# Mutations in a minibinder against a Schumannella DUF4429 protein

The target is a DUF4429 domain-containing protein from Schumannella.

Target sequence: MSYTEFTLAGDHQHAMNVVGSTIVGLGFRAQIQPDGEHRFSRGDLQSSVMVGGIAGSRFYVEFDVLFGTDAAGNLTARIQRGSRSLFKGGRLGVGQADDAFEQIVNAVGAATTQAGIYLGATAE

Starting binder: EPMSVKEFRKMNEKEMKAMIERLKKQNGGSLSPEILEMVKEYFQAQIDYYEAQMKKREAKKKKQ

All structures and outcomes here are computed rather than measured, so real binding may differ.

## 1. Position 42

Asparagine in place of Tyr42 is thought to leave the binder far less able to bind the target. From the binder's second helix, tyrosine lies against target Gly20, Val24, Ala30 and His38 and hydrogen-bonds to the backbone of target Met16. The variant has no reliable placement, suggesting that a small amide cannot replace this anchoring ring.

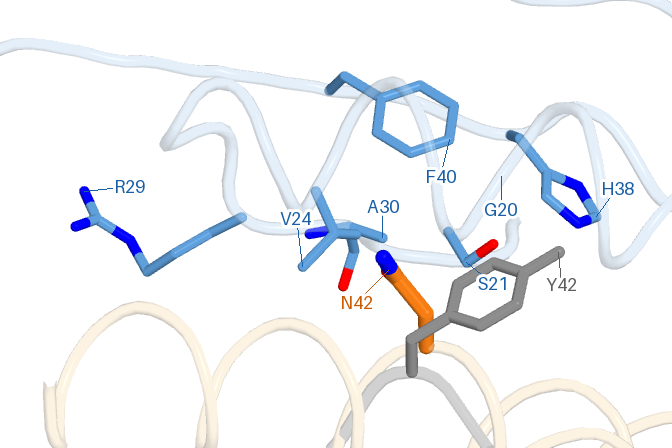
Asparagine (orange) in place of Tyr42 (gray), overlaid on the earlier pose near target Gly20, Val24, Ala30 and His38 (blue). Here and below, any dashes link polar atoms that lie close in one sampled model; a bond that most other predictions lack is treated as absent in the text.

## 2. Position 38

Predicted binding with tyrosine in place of Met38 worsens sharply. Methionine, also in the second helix, rests on target Gly27, Phe28 and Arg29, whereas the variant cannot be positioned with confidence. A rigid ring may be too bulky where a flexible chain fits.

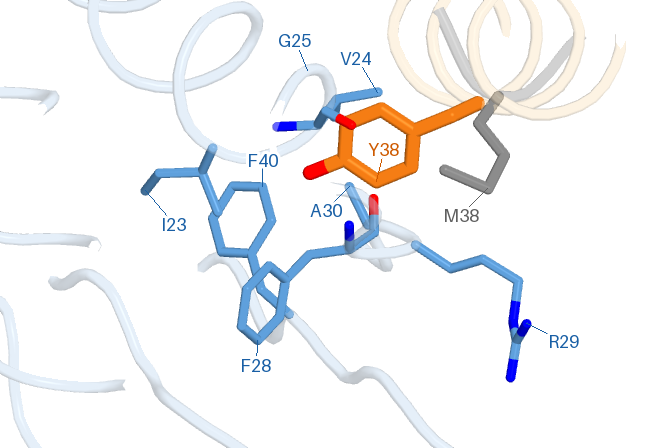
Tyrosine in place of Met38, overlaid on the earlier pose near target Phe28 and Arg29.

## 3. Position 43

Tyrosine in place of Phe43 compromises predicted affinity. This second-helix ring keeps its contact with target Asn17 and adds target Ser21. However, binder Arg22 loses its hydrogen bonds to target Ser21 and Thr22, and binder Met19 leaves target Val18. The added hydroxyl may disturb its neighbors.

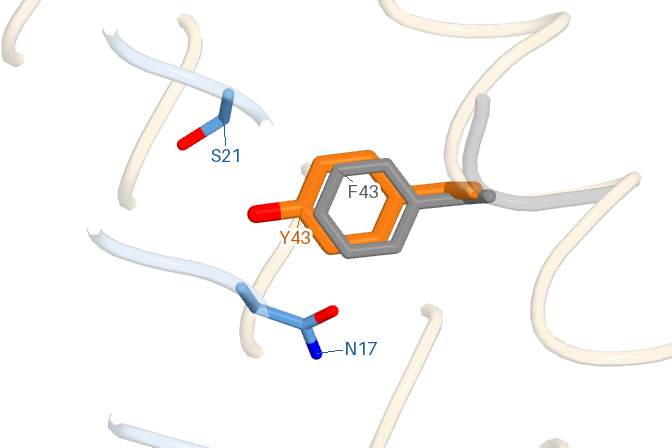
Tyrosine in place of Phe43, with target Asn17 and Ser21.

## 4. Position 23

Phenylalanine in place of Leu23 weakens modelled affinity. Leucine, in the first helix, sits against target Gly25, and phenylalanine also reaches target Ser21. Binder Arg22 again loses its hydrogen bonds, and binder Val39 comes off target Val24, so the ring may fit this close approach poorly.

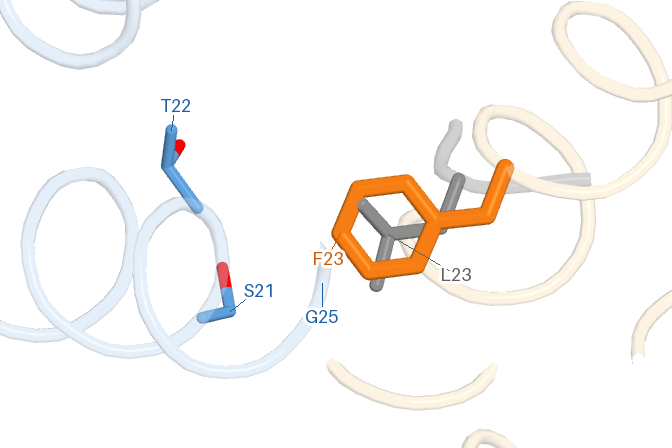
Phenylalanine in place of Leu23, with target Ser21 and Gly25.

## 5. Position 43

With histidine in place of Phe43, predicted binding is greatly reduced. The contact with target Asn17 disappears, along with hydrogen bonds from binder Tyr42 and Gln46 to target Met16 and His38, respectively. A smaller, polar ring seems to support this region less well than phenylalanine.

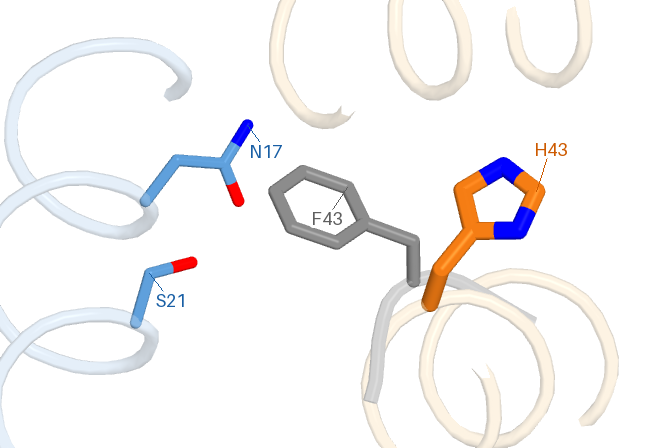
Histidine in place of Phe43, with target Asn17 and Ser21.

## 6. Position 35

Valine in place of Ile35 is expected to leave the binder much less able to bind. This second-helix isoleucine only grazes target Val24, Gly25 and Gly27, yet the variant has no dependable binding arrangement. Such light contacts do not explain the loss, though isoleucine might help hold the binder's helices together.

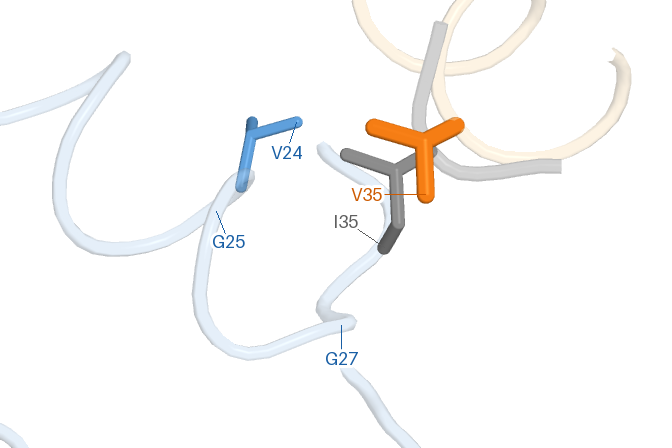
Valine in place of Ile35, with target Val24, Gly25 and Gly27.

## 7. Position 22

Computed binding with histidine in place of Arg22 worsens. From the first helix, arginine hydrogen-bonds to target Ser21 and Thr22, while histidine merely brushes target Gln114. Binder Met19 also loses target Val18. Histidine probably lacks the reach and flexibility to engage the target's hydroxyl-bearing residues.

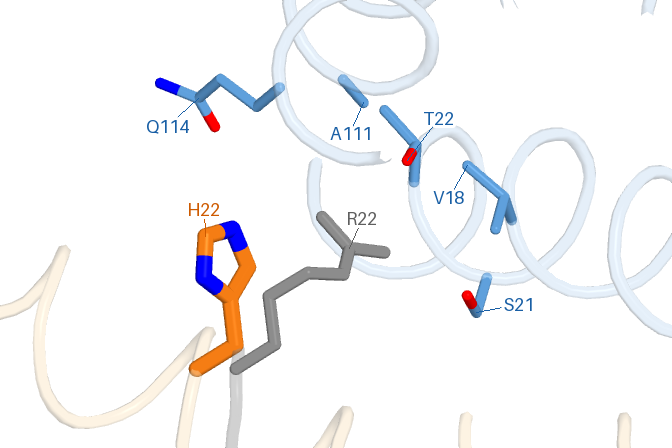
Histidine in place of Arg22, with target Ser21, Thr22 and Gln114.

## 8. Position 23

Serine in place of Leu23 severely compromises expected affinity. The contact with target Gly25 vanishes, as do the hydrogen bonds of binder Arg22. A new bond from binder Tyr42 to target His38 does not compensate. Serine is likely too small and polar to cover the surface exposed at a glycine.

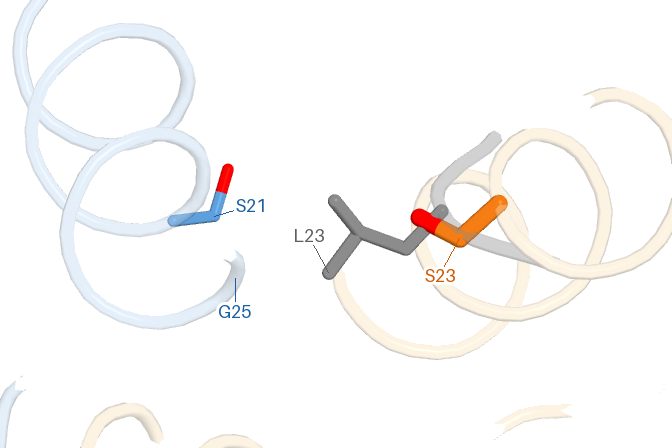
Serine in place of Leu23, with target Ser21 and Gly25.

## 9. Position 26

Asparagine in place of Gln26 improves predicted affinity, and this variant becomes the incumbent. At this first-helix position, both amides only skim target Gln114. Elsewhere, binder Tyr42 gains a hydrogen bond to target His38, while binder Val39 loses target Val24. The benefit may be indirect, since the mutated residue's own contact does not explain it.

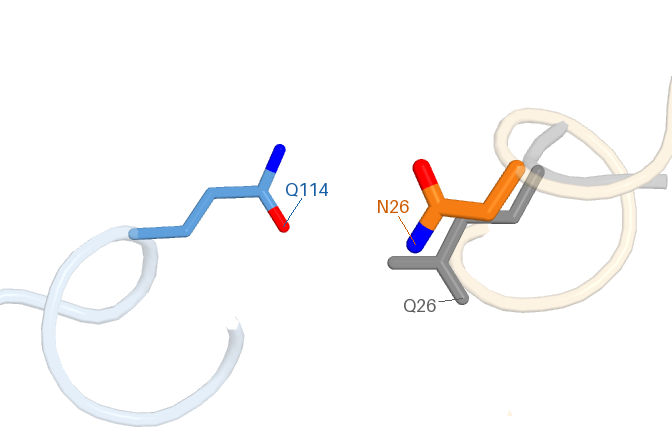
Asparagine in place of Gln26, with target Gln114.

## 10. Position 19

With valine in place of Met19, binding is expected to be much reduced from that of the new incumbent. Methionine spans target Val18 and Ser21 from the first helix, but valine reaches only Ser21. Binder Tyr42 also loses its bond to target His38. Valine is probably too short, and its branching near the backbone suits helices poorly.

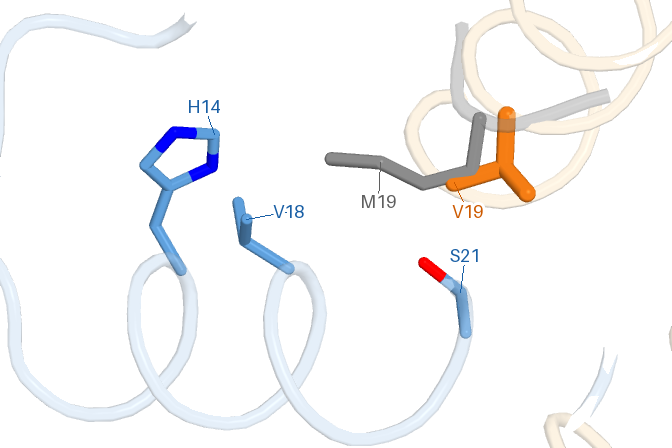
Valine in place of Met19, with target Val18 and Ser21.

## 11. Position 8

Methionine in place of Phe8 is thought to leave the binder far less able to bind. Either residue touches target Gln13 from the first helix, but binder Met19 loses target Val18 and binder Tyr49 loses its hydrogen bond to the backbone of target Gly36. The rigid ring may steady this end of the interface.

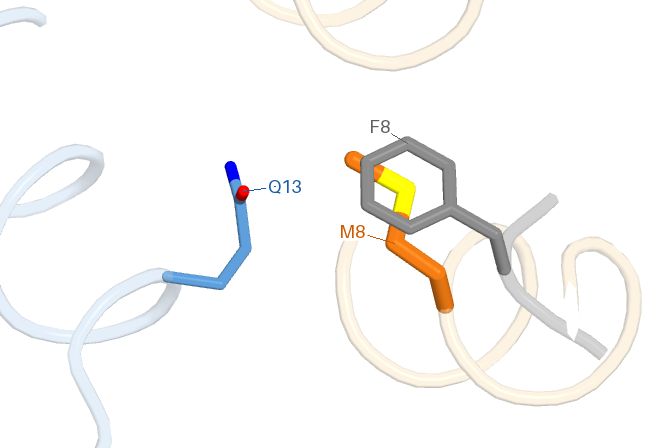
Methionine in place of Phe8, with target Gln13.

## 12. Position 45

Modelled binding with serine in place of Ala45 worsens. This second-helix alanine nestles against Ile32 on a target strand, which serine scarcely meets. The bond from binder Tyr42 to target His38 also goes. A hydroxyl is plausibly a poor partner for the nonpolar isoleucine.

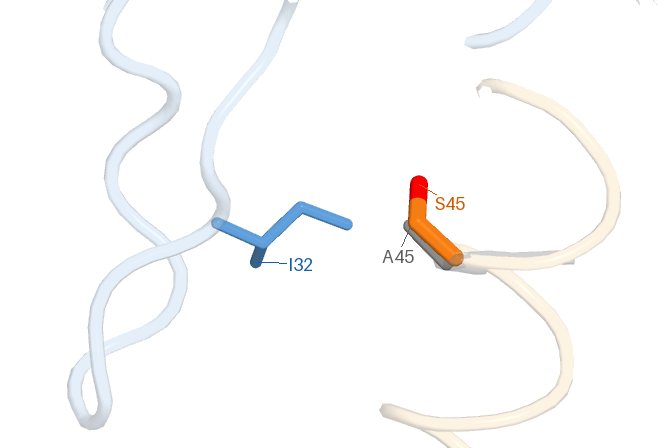
Serine in place of Ala45, with target Ile32.

## 13. Position 23

Isoleucine in place of Leu23 heavily compromises computed affinity. Contact with target Gly25 persists, while binder Met19 loses target Val18 and binder Tyr42 gains target Ser21. These shifts hardly explain so large a drop. Together with the phenylalanine and serine variants, it suggests that leucine's shape matters as well as its nonpolar character.

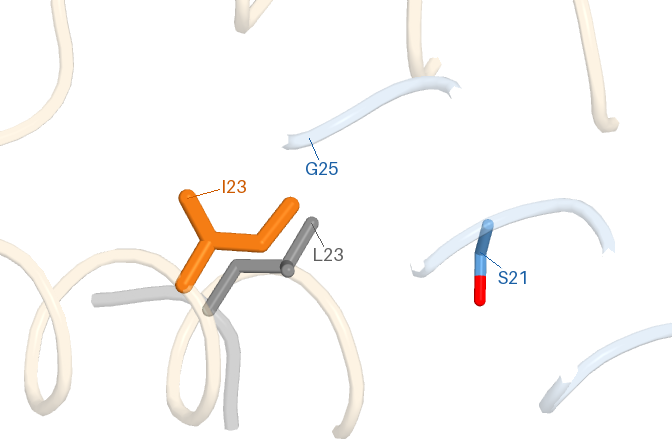
Isoleucine in place of Leu23, with target Ser21 and Gly25.

## 14. Position 12

Glutamine in place of Asn12 improves expected affinity, and the variant, which retains Asn26, becomes the incumbent. This first-helix asparagine makes no consistent target contact, whereas glutamine lies against target Gln13 and hydrogen-bonds to target Asn17. Binder Val39 regains target Val24, and binder Gln46 settles against target His38. The extra methylene probably brings the amide comfortably within reach.

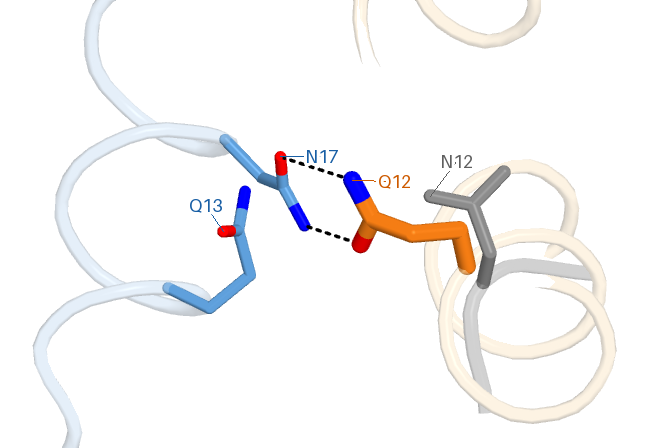
Glutamine in place of Asn12, with target Gln13 and Asn17.

## 15. Position 19

With leucine in place of Met19, predicted binding is roughly maintained, and the incumbent stays. Both residues cover target Asn17, Val18 and Ser21, so leucine appears to have the reach that valine lacks. Binder Arg22 loses its hydrogen bonds to target Val18, Ser21 and Thr22, suggesting that these are not always essential.

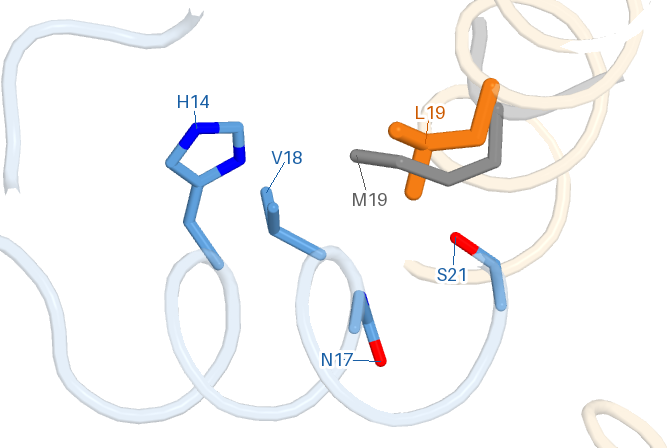
Leucine in place of Met19, with target Asn17, Val18 and Ser21.

## 16. Position 43

Leucine in place of Phe43 is predicted to leave the binder less able to bind. Contact with target Asn17 becomes marginal, and binder Glu15 loses its hydrogen bond to that residue. Binder Met19 and Val39 also part from target Val18 and Val24, respectively. Taken with tyrosine and histidine, this points to a need for a ring that is both flat and nonpolar.

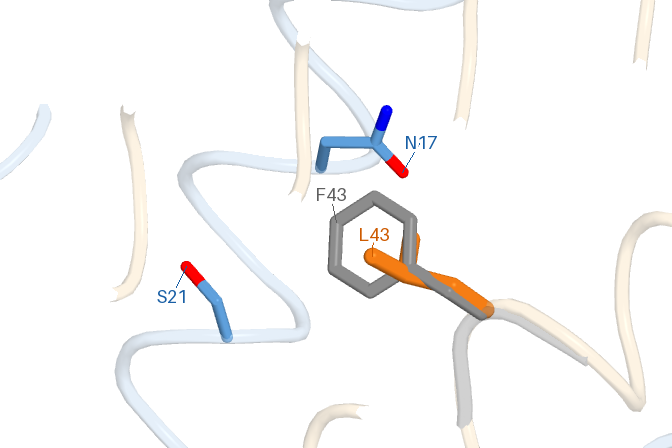
Leucine in place of Phe43, with target Asn17 and Ser21.

## 17. Position 41

Expected binding with aspartate in place of Glu41 holds, and the incumbent is kept. Glutamate forms a salt bridge from the second helix to target Arg29, while the shorter aspartate has no lasting target contact. Binder Met38 gains target Val24. The salt bridge appears to contribute little, or the new packing offsets its loss.

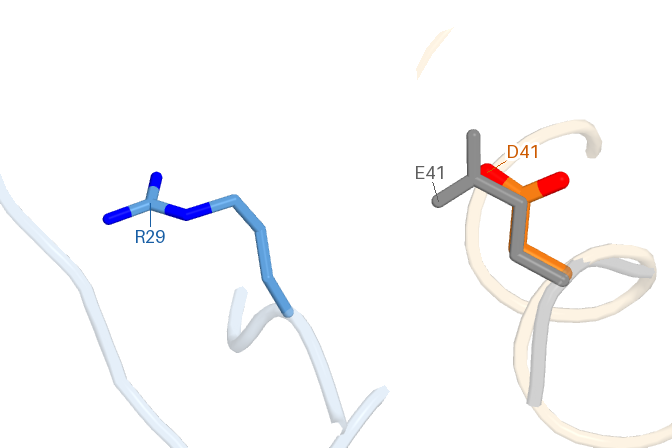
Aspartate in place of Glu41, with target Arg29.

## 18. Position 38

Glutamine in place of Met38 spares predicted affinity but is not carried forward. It keeps target Arg29 and gives up target Gly27 and Phe28. Binder Ile35 gains target Gly25, and binder Glu41 loses its salt bridge. Given the tyrosine result, a slim, flexible chain seems to matter more here than hydrophobicity.

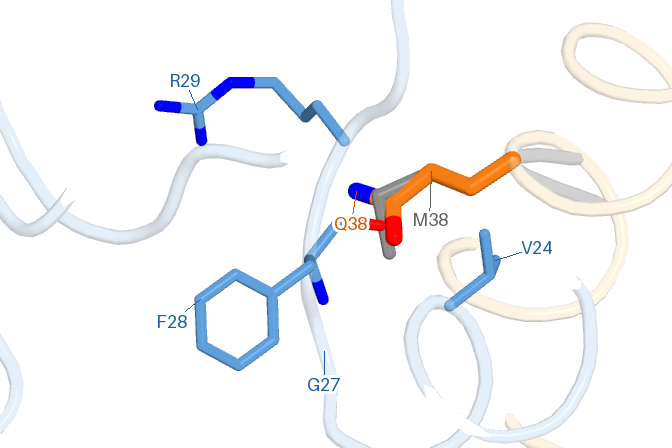
Glutamine in place of Met38, with target Gly27, Phe28 and Arg29.

## What the predictions favor

The best design carries glutamine in place of Asn12 and asparagine in place of Gln26. Its interface is modelled with confidence, and it is predicted to bind far better than the starting binder.

Final binder: EPMSVKEFRKMQEKEMKAMIERLKKNNGGSLSPEILEMVKEYFQAQIDYYEAQMKKREAKKKKQ

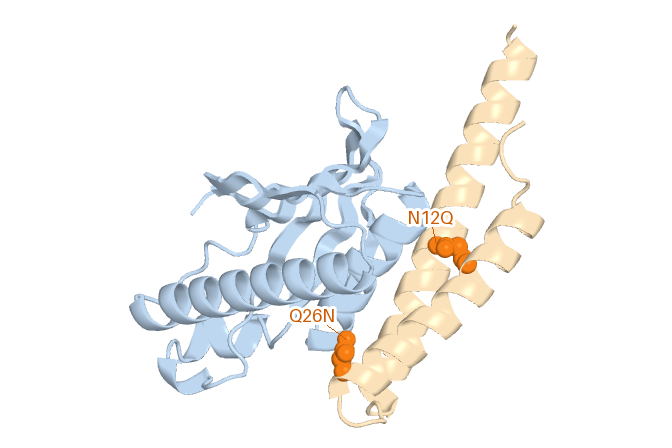
The final complex, with the target pale blue, the binder pale orange and the side chains that differ from the start as orange spheres.

The predictions favor two binder helices covering the target's helical stretch from Gln13 to Gly25 and the adjoining strands. On the binder's second helix, they favor Tyr42 against target Gly20, Val24, Ala30 and His38, phenylalanine at 43 beside target Asn17, and a small nonpolar residue at 45 against target Ile32. Isoleucine is preferred at 35 despite its light contact. Position 38 accepts methionine or glutamine, and the salt bridge from 41 appears optional.

On the first helix, they favor phenylalanine at 8, glutamine at 12 reaching target Gln13 and Asn17, methionine or leucine at 19, arginine at 22, leucine at 23 over target Gly25, and asparagine at 26.

The changes to avoid are small polar residues at 23, 42 and 45, valine at 19 or 35, a bulky ring at 23 or 38, and polar rings at 22 or 43. Even conservative swaps at 8, 23 and 43 lower predicted affinity, so this target appears to select for side-chain shape as well as chemistry.